The target is an ASCH domain-containing protein from Actinomycetes.

Target sequence: MTFDSQKPPQSAVRVMHLRRPYLDLVASGAKTVEVRVTYPNRRDLAPGQLIRFQAEGAHVLTRVTRVSRYASFEEMLDHEDVAAISGVPESREELLTAIRSIYDETKESLGVITLEVHVVTSES

Starting binder: GVFTEEDLLRQFRSIRSGQDADDFLDLLEQFAIRSARGAARLANEFRRRSSRSFLRRIRRLLRRIRRSQPAGSALARFADALLRRLR

All structures and binding effects described here are predicted by computation rather than measured in a laboratory.

Swapped into the starting design, our first baseline, the L25G+D26S+E29P changes are predicted to impair binding severely. The mutant has no reliable bound pose. In the baseline's second helix, Leu25 and Glu29 rest against target His17, while Asp26 hydrogen-bonds to that residue's backbone and forms salt bridges with target Arg36 and Arg42. Serine lacks the charge, and glycine and proline destabilize helices, so any of the three could be responsible.

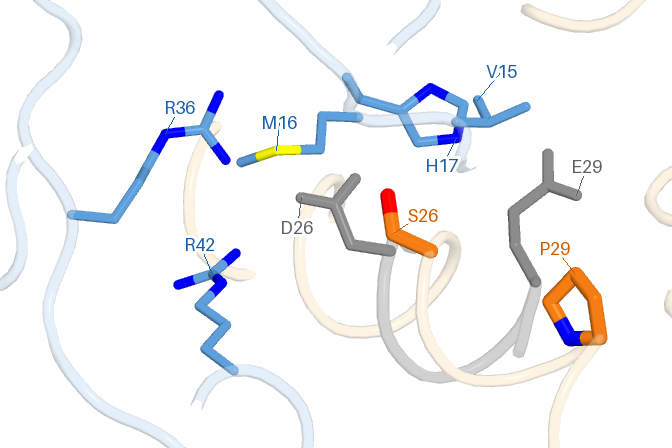
D26S and E29P on the earlier pose near target His17, Arg36 and Arg42, with old side chains gray, new ones orange and target residues blue. Only one of the repeated predictions is pictured each time, with dashes for its possible hydrogen bonds; a bond that most other predictions lack is treated as absent in the text.

For E5I, the predicted binding verdict is favorable, and this mutant becomes the baseline. Position 5, in the first helix, makes no lasting target contact as glutamate or isoleucine, so contacts do not explain the gain.

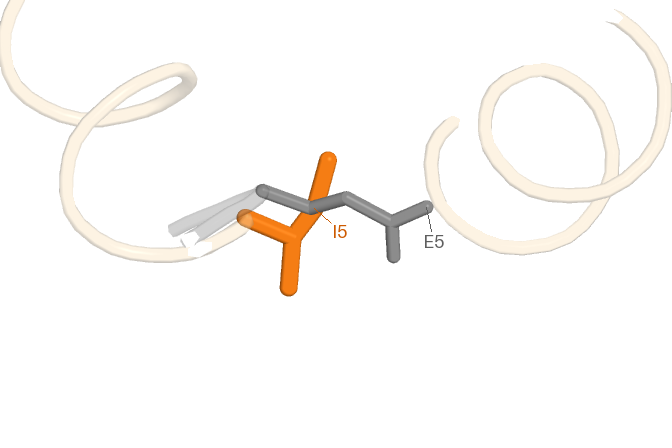
E5I, with no target residue close enough to draw.

With L27I installed, the binder is expected to be far inferior. Leu27, in the second helix, packs against target Asn41, and the mutant cannot be placed with confidence. Isoleucine is the same size but branches nearer the backbone, which may fit this spot poorly.

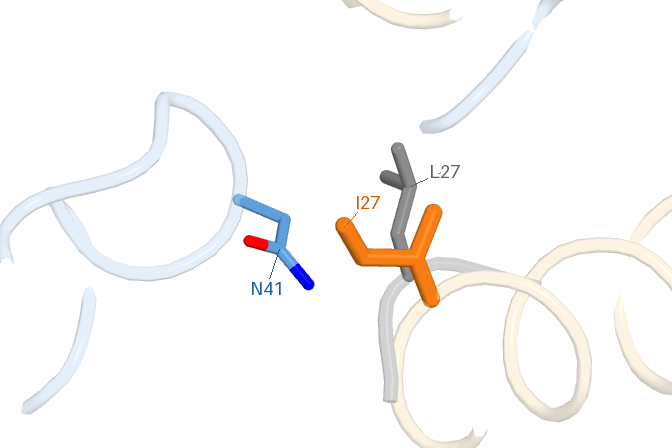
L27I beside target Asn41.

Introduced into the baseline, D7E+E29D+R34N sharply weakens predicted binding. No dependable pose emerges. Binder Asp7 touches target Pro40, Arg34 grazes target Asp44, and Glu29 lies against target Val15 while hydrogen-bonding to His17. A shorter aspartate might not reach that histidine, though the changes cannot be separated.

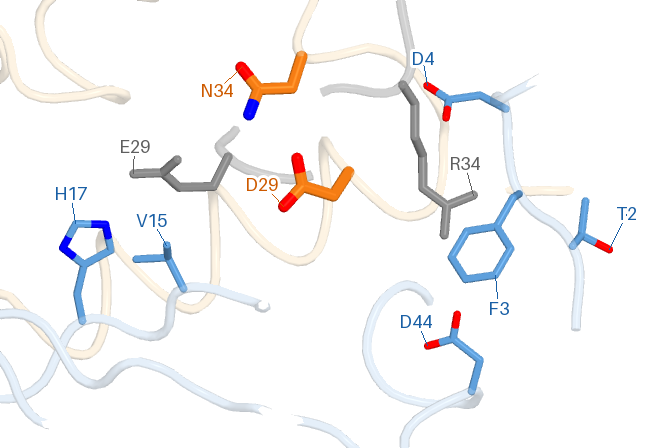
E29D and R34N on the earlier pose, near target Val15, His17 and Asp44.

Looking at D23E+I33R+R34L, the computed verdict is strongly unfavorable. The binding mode becomes uncertain. Binder Ile33 and Arg34 have little contact to lose, but Asp23, in the second helix, pairs with target Arg36 and Arg42, packs against Tyr39 and hydrogen-bonds to Tyr103. Glutamate keeps the charge, but its extra length may misplace it.

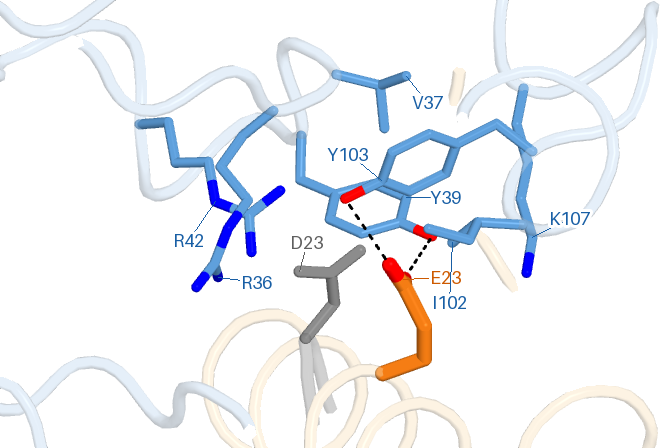
D23E among target Arg36, Tyr39, Arg42 and Tyr103.

With R87Q in place, the binder is predicted to be about equivalent, and the baseline stays. Neither residue at this chain end holds onto the target. At the opposite end, Gly1 and Phe3 gain backbone hydrogen bonds to target Ser5 and Phe3, without evident benefit.

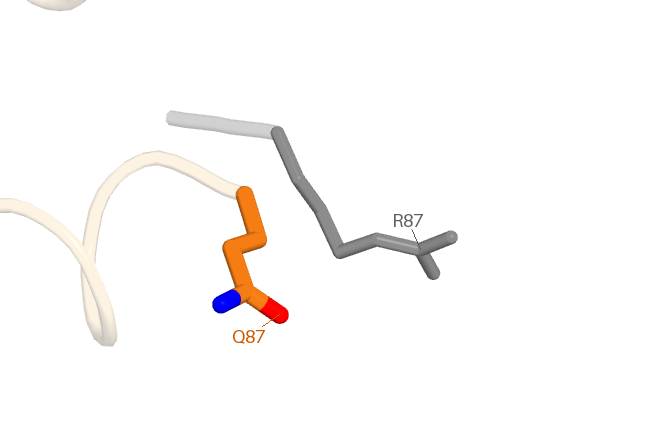
R87Q, with no target residue within drawing range.

Swapped into the baseline, D23N+E29Q+Q30I+R34A is predicted to damage binding badly. The complex has no trustworthy arrangement. Asparagine preserves the shape of binder Asp23 but removes the charge facing the target's arginines. Isoleucine also cannot reproduce the hydrogen bonds from binder Gln30 to target Arg14 and Asn41, so there are several plausible causes.

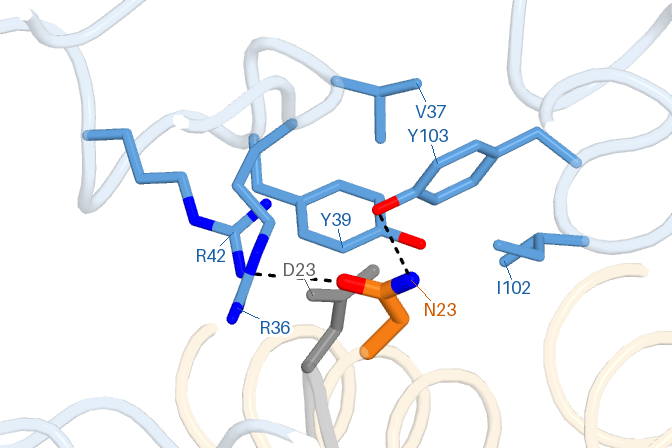
D23N near target Arg36, Arg42 and Tyr103.

For D23S, the modelled verdict is strongly unfavorable. This change alone leaves the binder without a convincing pose. Serine is short and neutral, and cannot replace the salt bridges to target Arg36 and Arg42. Together with the earlier mutants, this suggests the site needs both aspartate's charge and its reach.

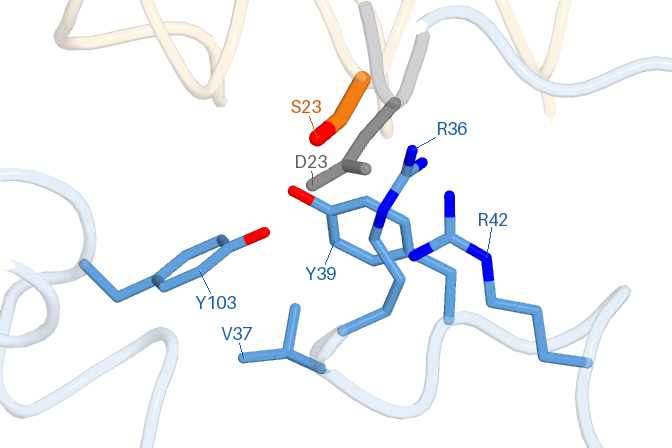
D23S facing target Arg36, Arg42 and Tyr103.

With D7Q+D22L+R37G+S68N installed, the binder is expected to be superior, and all four changes enter the baseline. Leu22, in the second helix, keeps aspartate's contact with target His17 and adds Leu18, plausibly because a nonpolar side chain suits this patch. Binder Gln7 still touches target Pro40 and gains a hydrogen bond to Asn41. Binder Asn68 brushes target Glu56, Gly37 makes no steady contact, and unchanged Gln19 gains a hydrogen bond to target Tyr103. No one change can claim the improvement.

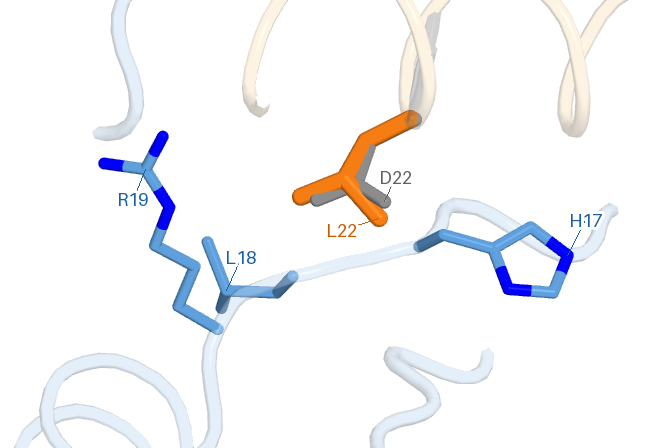
D22L beside target His17, Leu18 and Arg19.

Added to this baseline, I5R+R16W+G38M+R41L greatly impairs predicted binding. No reliable pose remains. Of these binder residues, only Arg16, in a loop, reaches the target, skimming Asp104 and Lys107. A bulky tryptophan might crowd that edge, but the old contacts explain little.

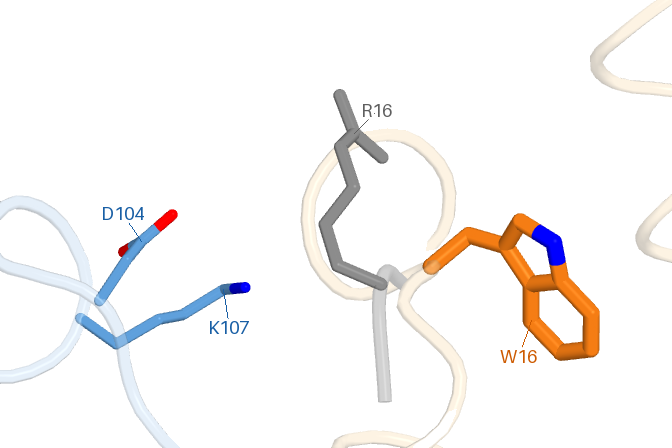
R16W near target Asp104 and Lys107.

Looking at L22P+D26E+E29D, the predicted verdict is heavily unfavorable. The mutant has no well-defined placement. Proline probably distorts the helix where binder Leu22 meets target His17 and Leu18. The other changes preserve charge but alter reach, at position 26 toward the target's arginines and at position 29 toward its His17.

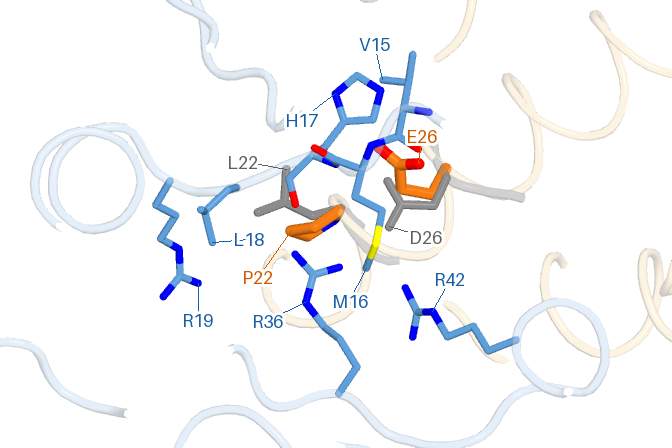
L22P and D26E on the earlier pose, near target His17, Leu18, Arg36 and Arg42.

With L27I installed in the present baseline, the binder is again predicted to be far inferior. Leucine's packing against target Asn41 gives way to an uncertain pose, so the intervening changes have not made isoleucine acceptable.

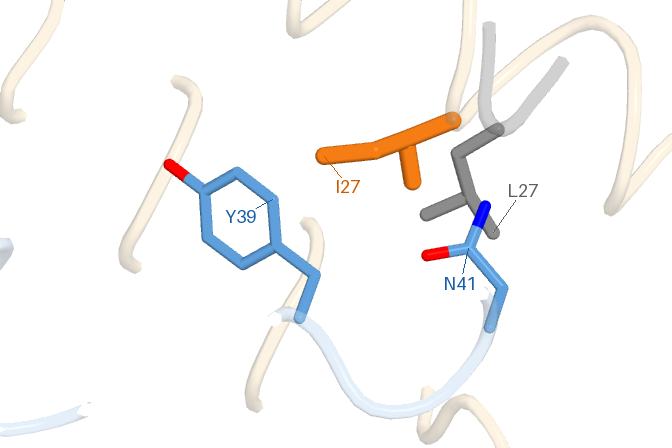
L27I near target Tyr39 and Asn41.

Swapped into the baseline, G1S+G18E+L25M boosts predicted binding, and the changes are carried forward. Glu18, early in the second helix, packs against target Arg19, where glycine made no steady contact. Opposite charges may help, although no salt bridge is modelled. Binder Met25 keeps leucine's contact with target His17, and the light touch at binder position 1 moves from target Asp44 to Asp4 and Ser5. Binder Gln30 loses some packing on target Asn41. Which change matters most is unresolved.

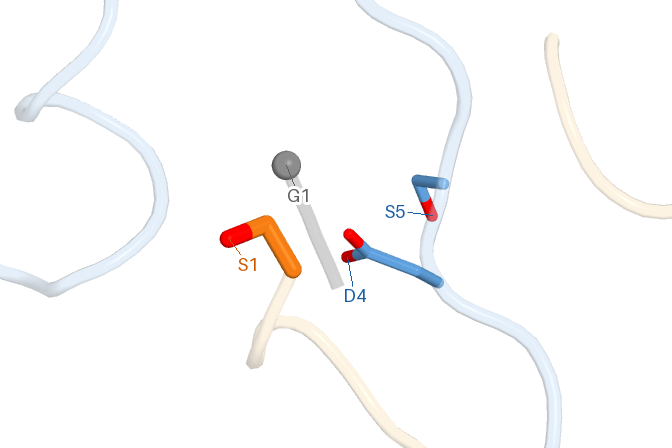
G1S near target Asp4 and Ser5, with the old binder laid onto the new pose.

For D20P+E29A+Q30R+F31Y, the computed verdict is strongly unfavorable. The model finds no secure pose. Proline cannot make the salt bridge from binder Asp20 to target Lys107, and alanine cannot hydrogen-bond to target His17 as Glu29 does. Arginine at binder position 30 would also bring positive charge beside target Arg14. Binder Phe31 has no steady contact to lose.

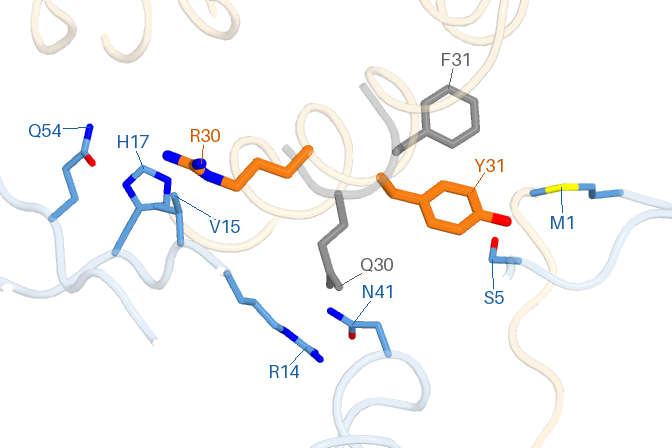
Q30R and F31Y on the earlier pose, near target Arg14 and Asn41.

With E29H in place, the binder is expected to be much inferior. A pose survives, but His29 loses glutamate's contacts with target Val15 and His17. Farther away, binder Gln11, Ser14 and Gln19 lose contacts with target Tyr39, Lys107 and Tyr103 respectively, while binder Phe3 finds new packing. Glu29 therefore seems to help position the whole binder.

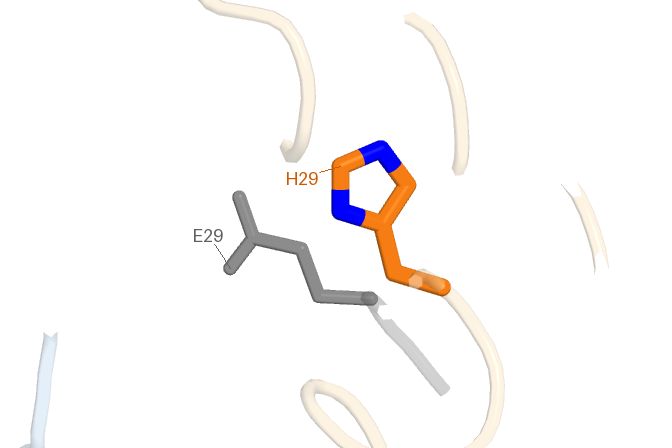
E29H with the old binder laid onto the new pose and no target residue near enough to draw.

Introduced into the baseline, Q11I+L22D+Q69N+L75T markedly impairs predicted binding. Binder Ile11 keeps glutamine's contact with target Tyr39 and adds Pro40 and a backbone hydrogen bond to Lys107. However, returning to Asp22 gives up target Leu18 and Arg19, leaving only His17. Faint contacts from binder positions 69 and 75 vanish, and binder Asp23 and Glu29 lose some packing. This fits a preference for leucine at position 22 without proving it.

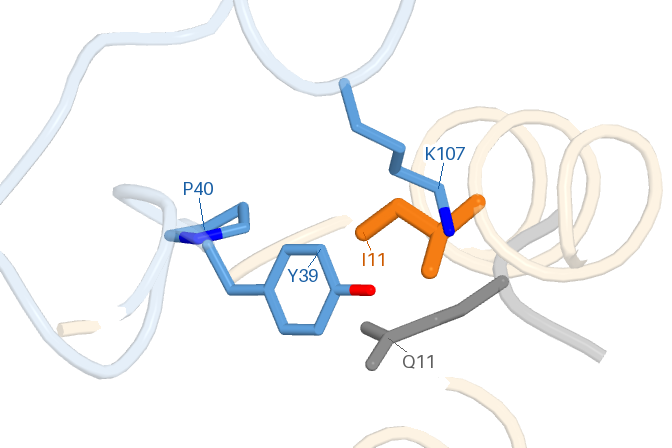
Q11I near target Tyr39, Pro40 and Lys107.

Looking at D23R+D26E+E29L+N68D, the predicted verdict is strongly unfavorable. No credible pose is found. Binder Arg23 would face target Arg36 and Arg42 with like charge, and Glu26 lengthens their other acidic partner. Binder Leu29 cannot hydrogen-bond through its side chain, and Asp68 could repel target Glu56.

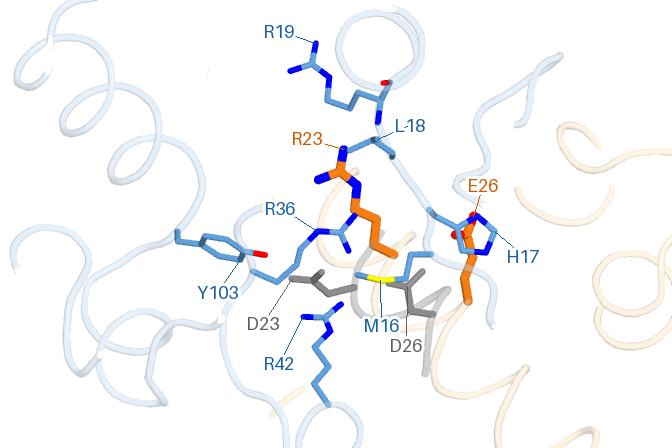
D23R and D26E on the earlier pose, near target Arg36, Arg42 and Tyr103.

With E6D+L27I+R57V installed, the binder is modelled as far inferior. This time a pose is available, and Ile27 packs on target Tyr39 instead of Asn41. Target His17 loses its hydrogen bond from binder Glu29 and gains others from Asp26 and Gln69. Binder positions 6 and 57 make no steady contact before or after, so the earlier single mutants make L27I the likeliest cause.

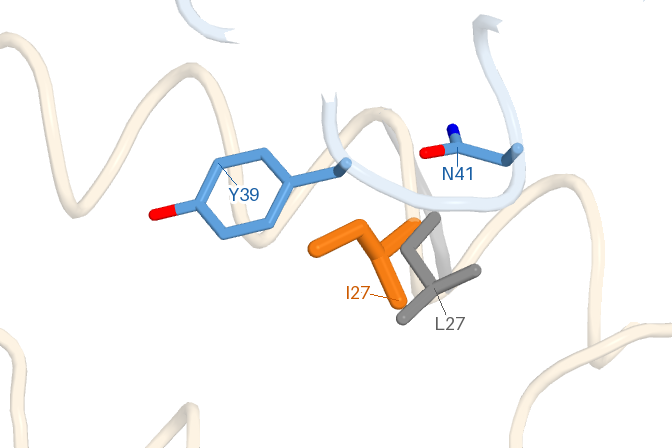
L27I alongside target Tyr39 and Asn41.

Swapped into the baseline, N44R leaves predicted binding essentially unchanged and is not kept. Neither side chain at this third-helix position engages the target, and losing the contact between binder Arg34 and target Pro8 has little apparent cost.

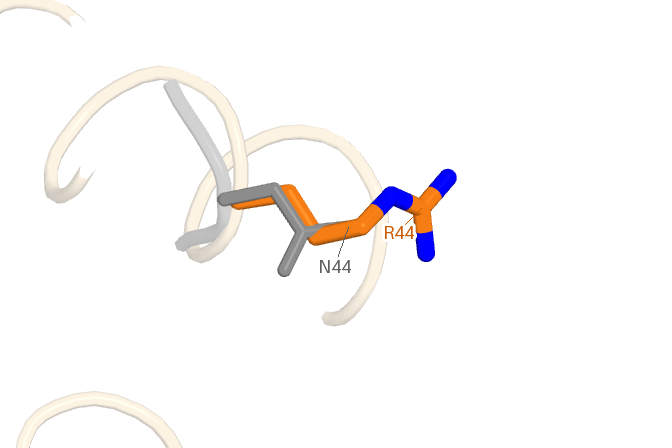
N44R, with no target residue close enough to show.

The best design combines E5I, D7Q+D22L+R37G+S68N and G1S+G18E+L25M. It is predicted to bind far better than the start, with a confidently modelled interface.

Final binder: SVFTIEQLLRQFRSIRSEQDALDFMDLLEQFAIRSAGGAARLANEFRRRSSRSFLRRIRRLLRRIRRNQPAGSALARFADALLRRLR

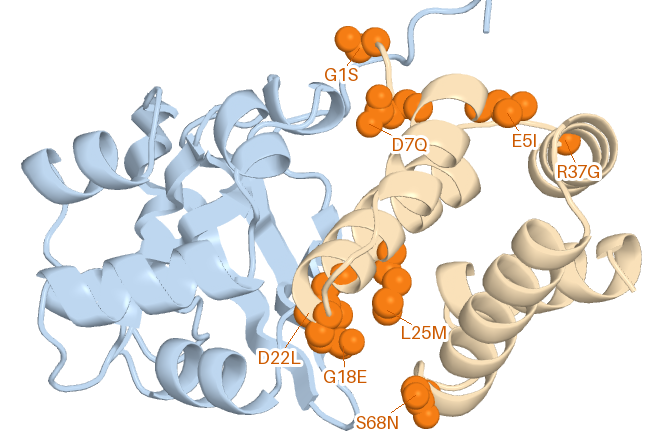
The final complex, with the target pale blue, the binder pale orange and side chains that differ from the start as orange spheres.

The predictions favor a binder whose second helix presents short acidic side chains, Asp23 and Asp26, to target Arg36 and Arg42. Around them, binder Asp20 pairs with target Lys107, Glu29 reaches target His17, Gln30 hydrogen-bonds to target Asn41, and Leu27 packs against that same asparagine. The evidence is most direct for Asp23, Leu27 and Glu29, each of which was changed alone.

Support from grouped changes is less certain, but favors nonpolar Leu22 and Met25 against target His17, and Glu18 beside target Arg19. Binder Gln7, Gln11 and Gln19 extend the interface over target Pro40, Tyr39 and Tyr103 respectively. Ile5 is favored for reasons the contacts do not reveal, while positions 44 and 87 tolerate the changes tried.

The predictions argue against isoleucine at position 27, histidine at 29 and serine at 23. They also suggest avoiding proline in the second helix, positive charge facing the target's arginines, and changes to the length or charge of the acidic residues at 23, 26 and 29.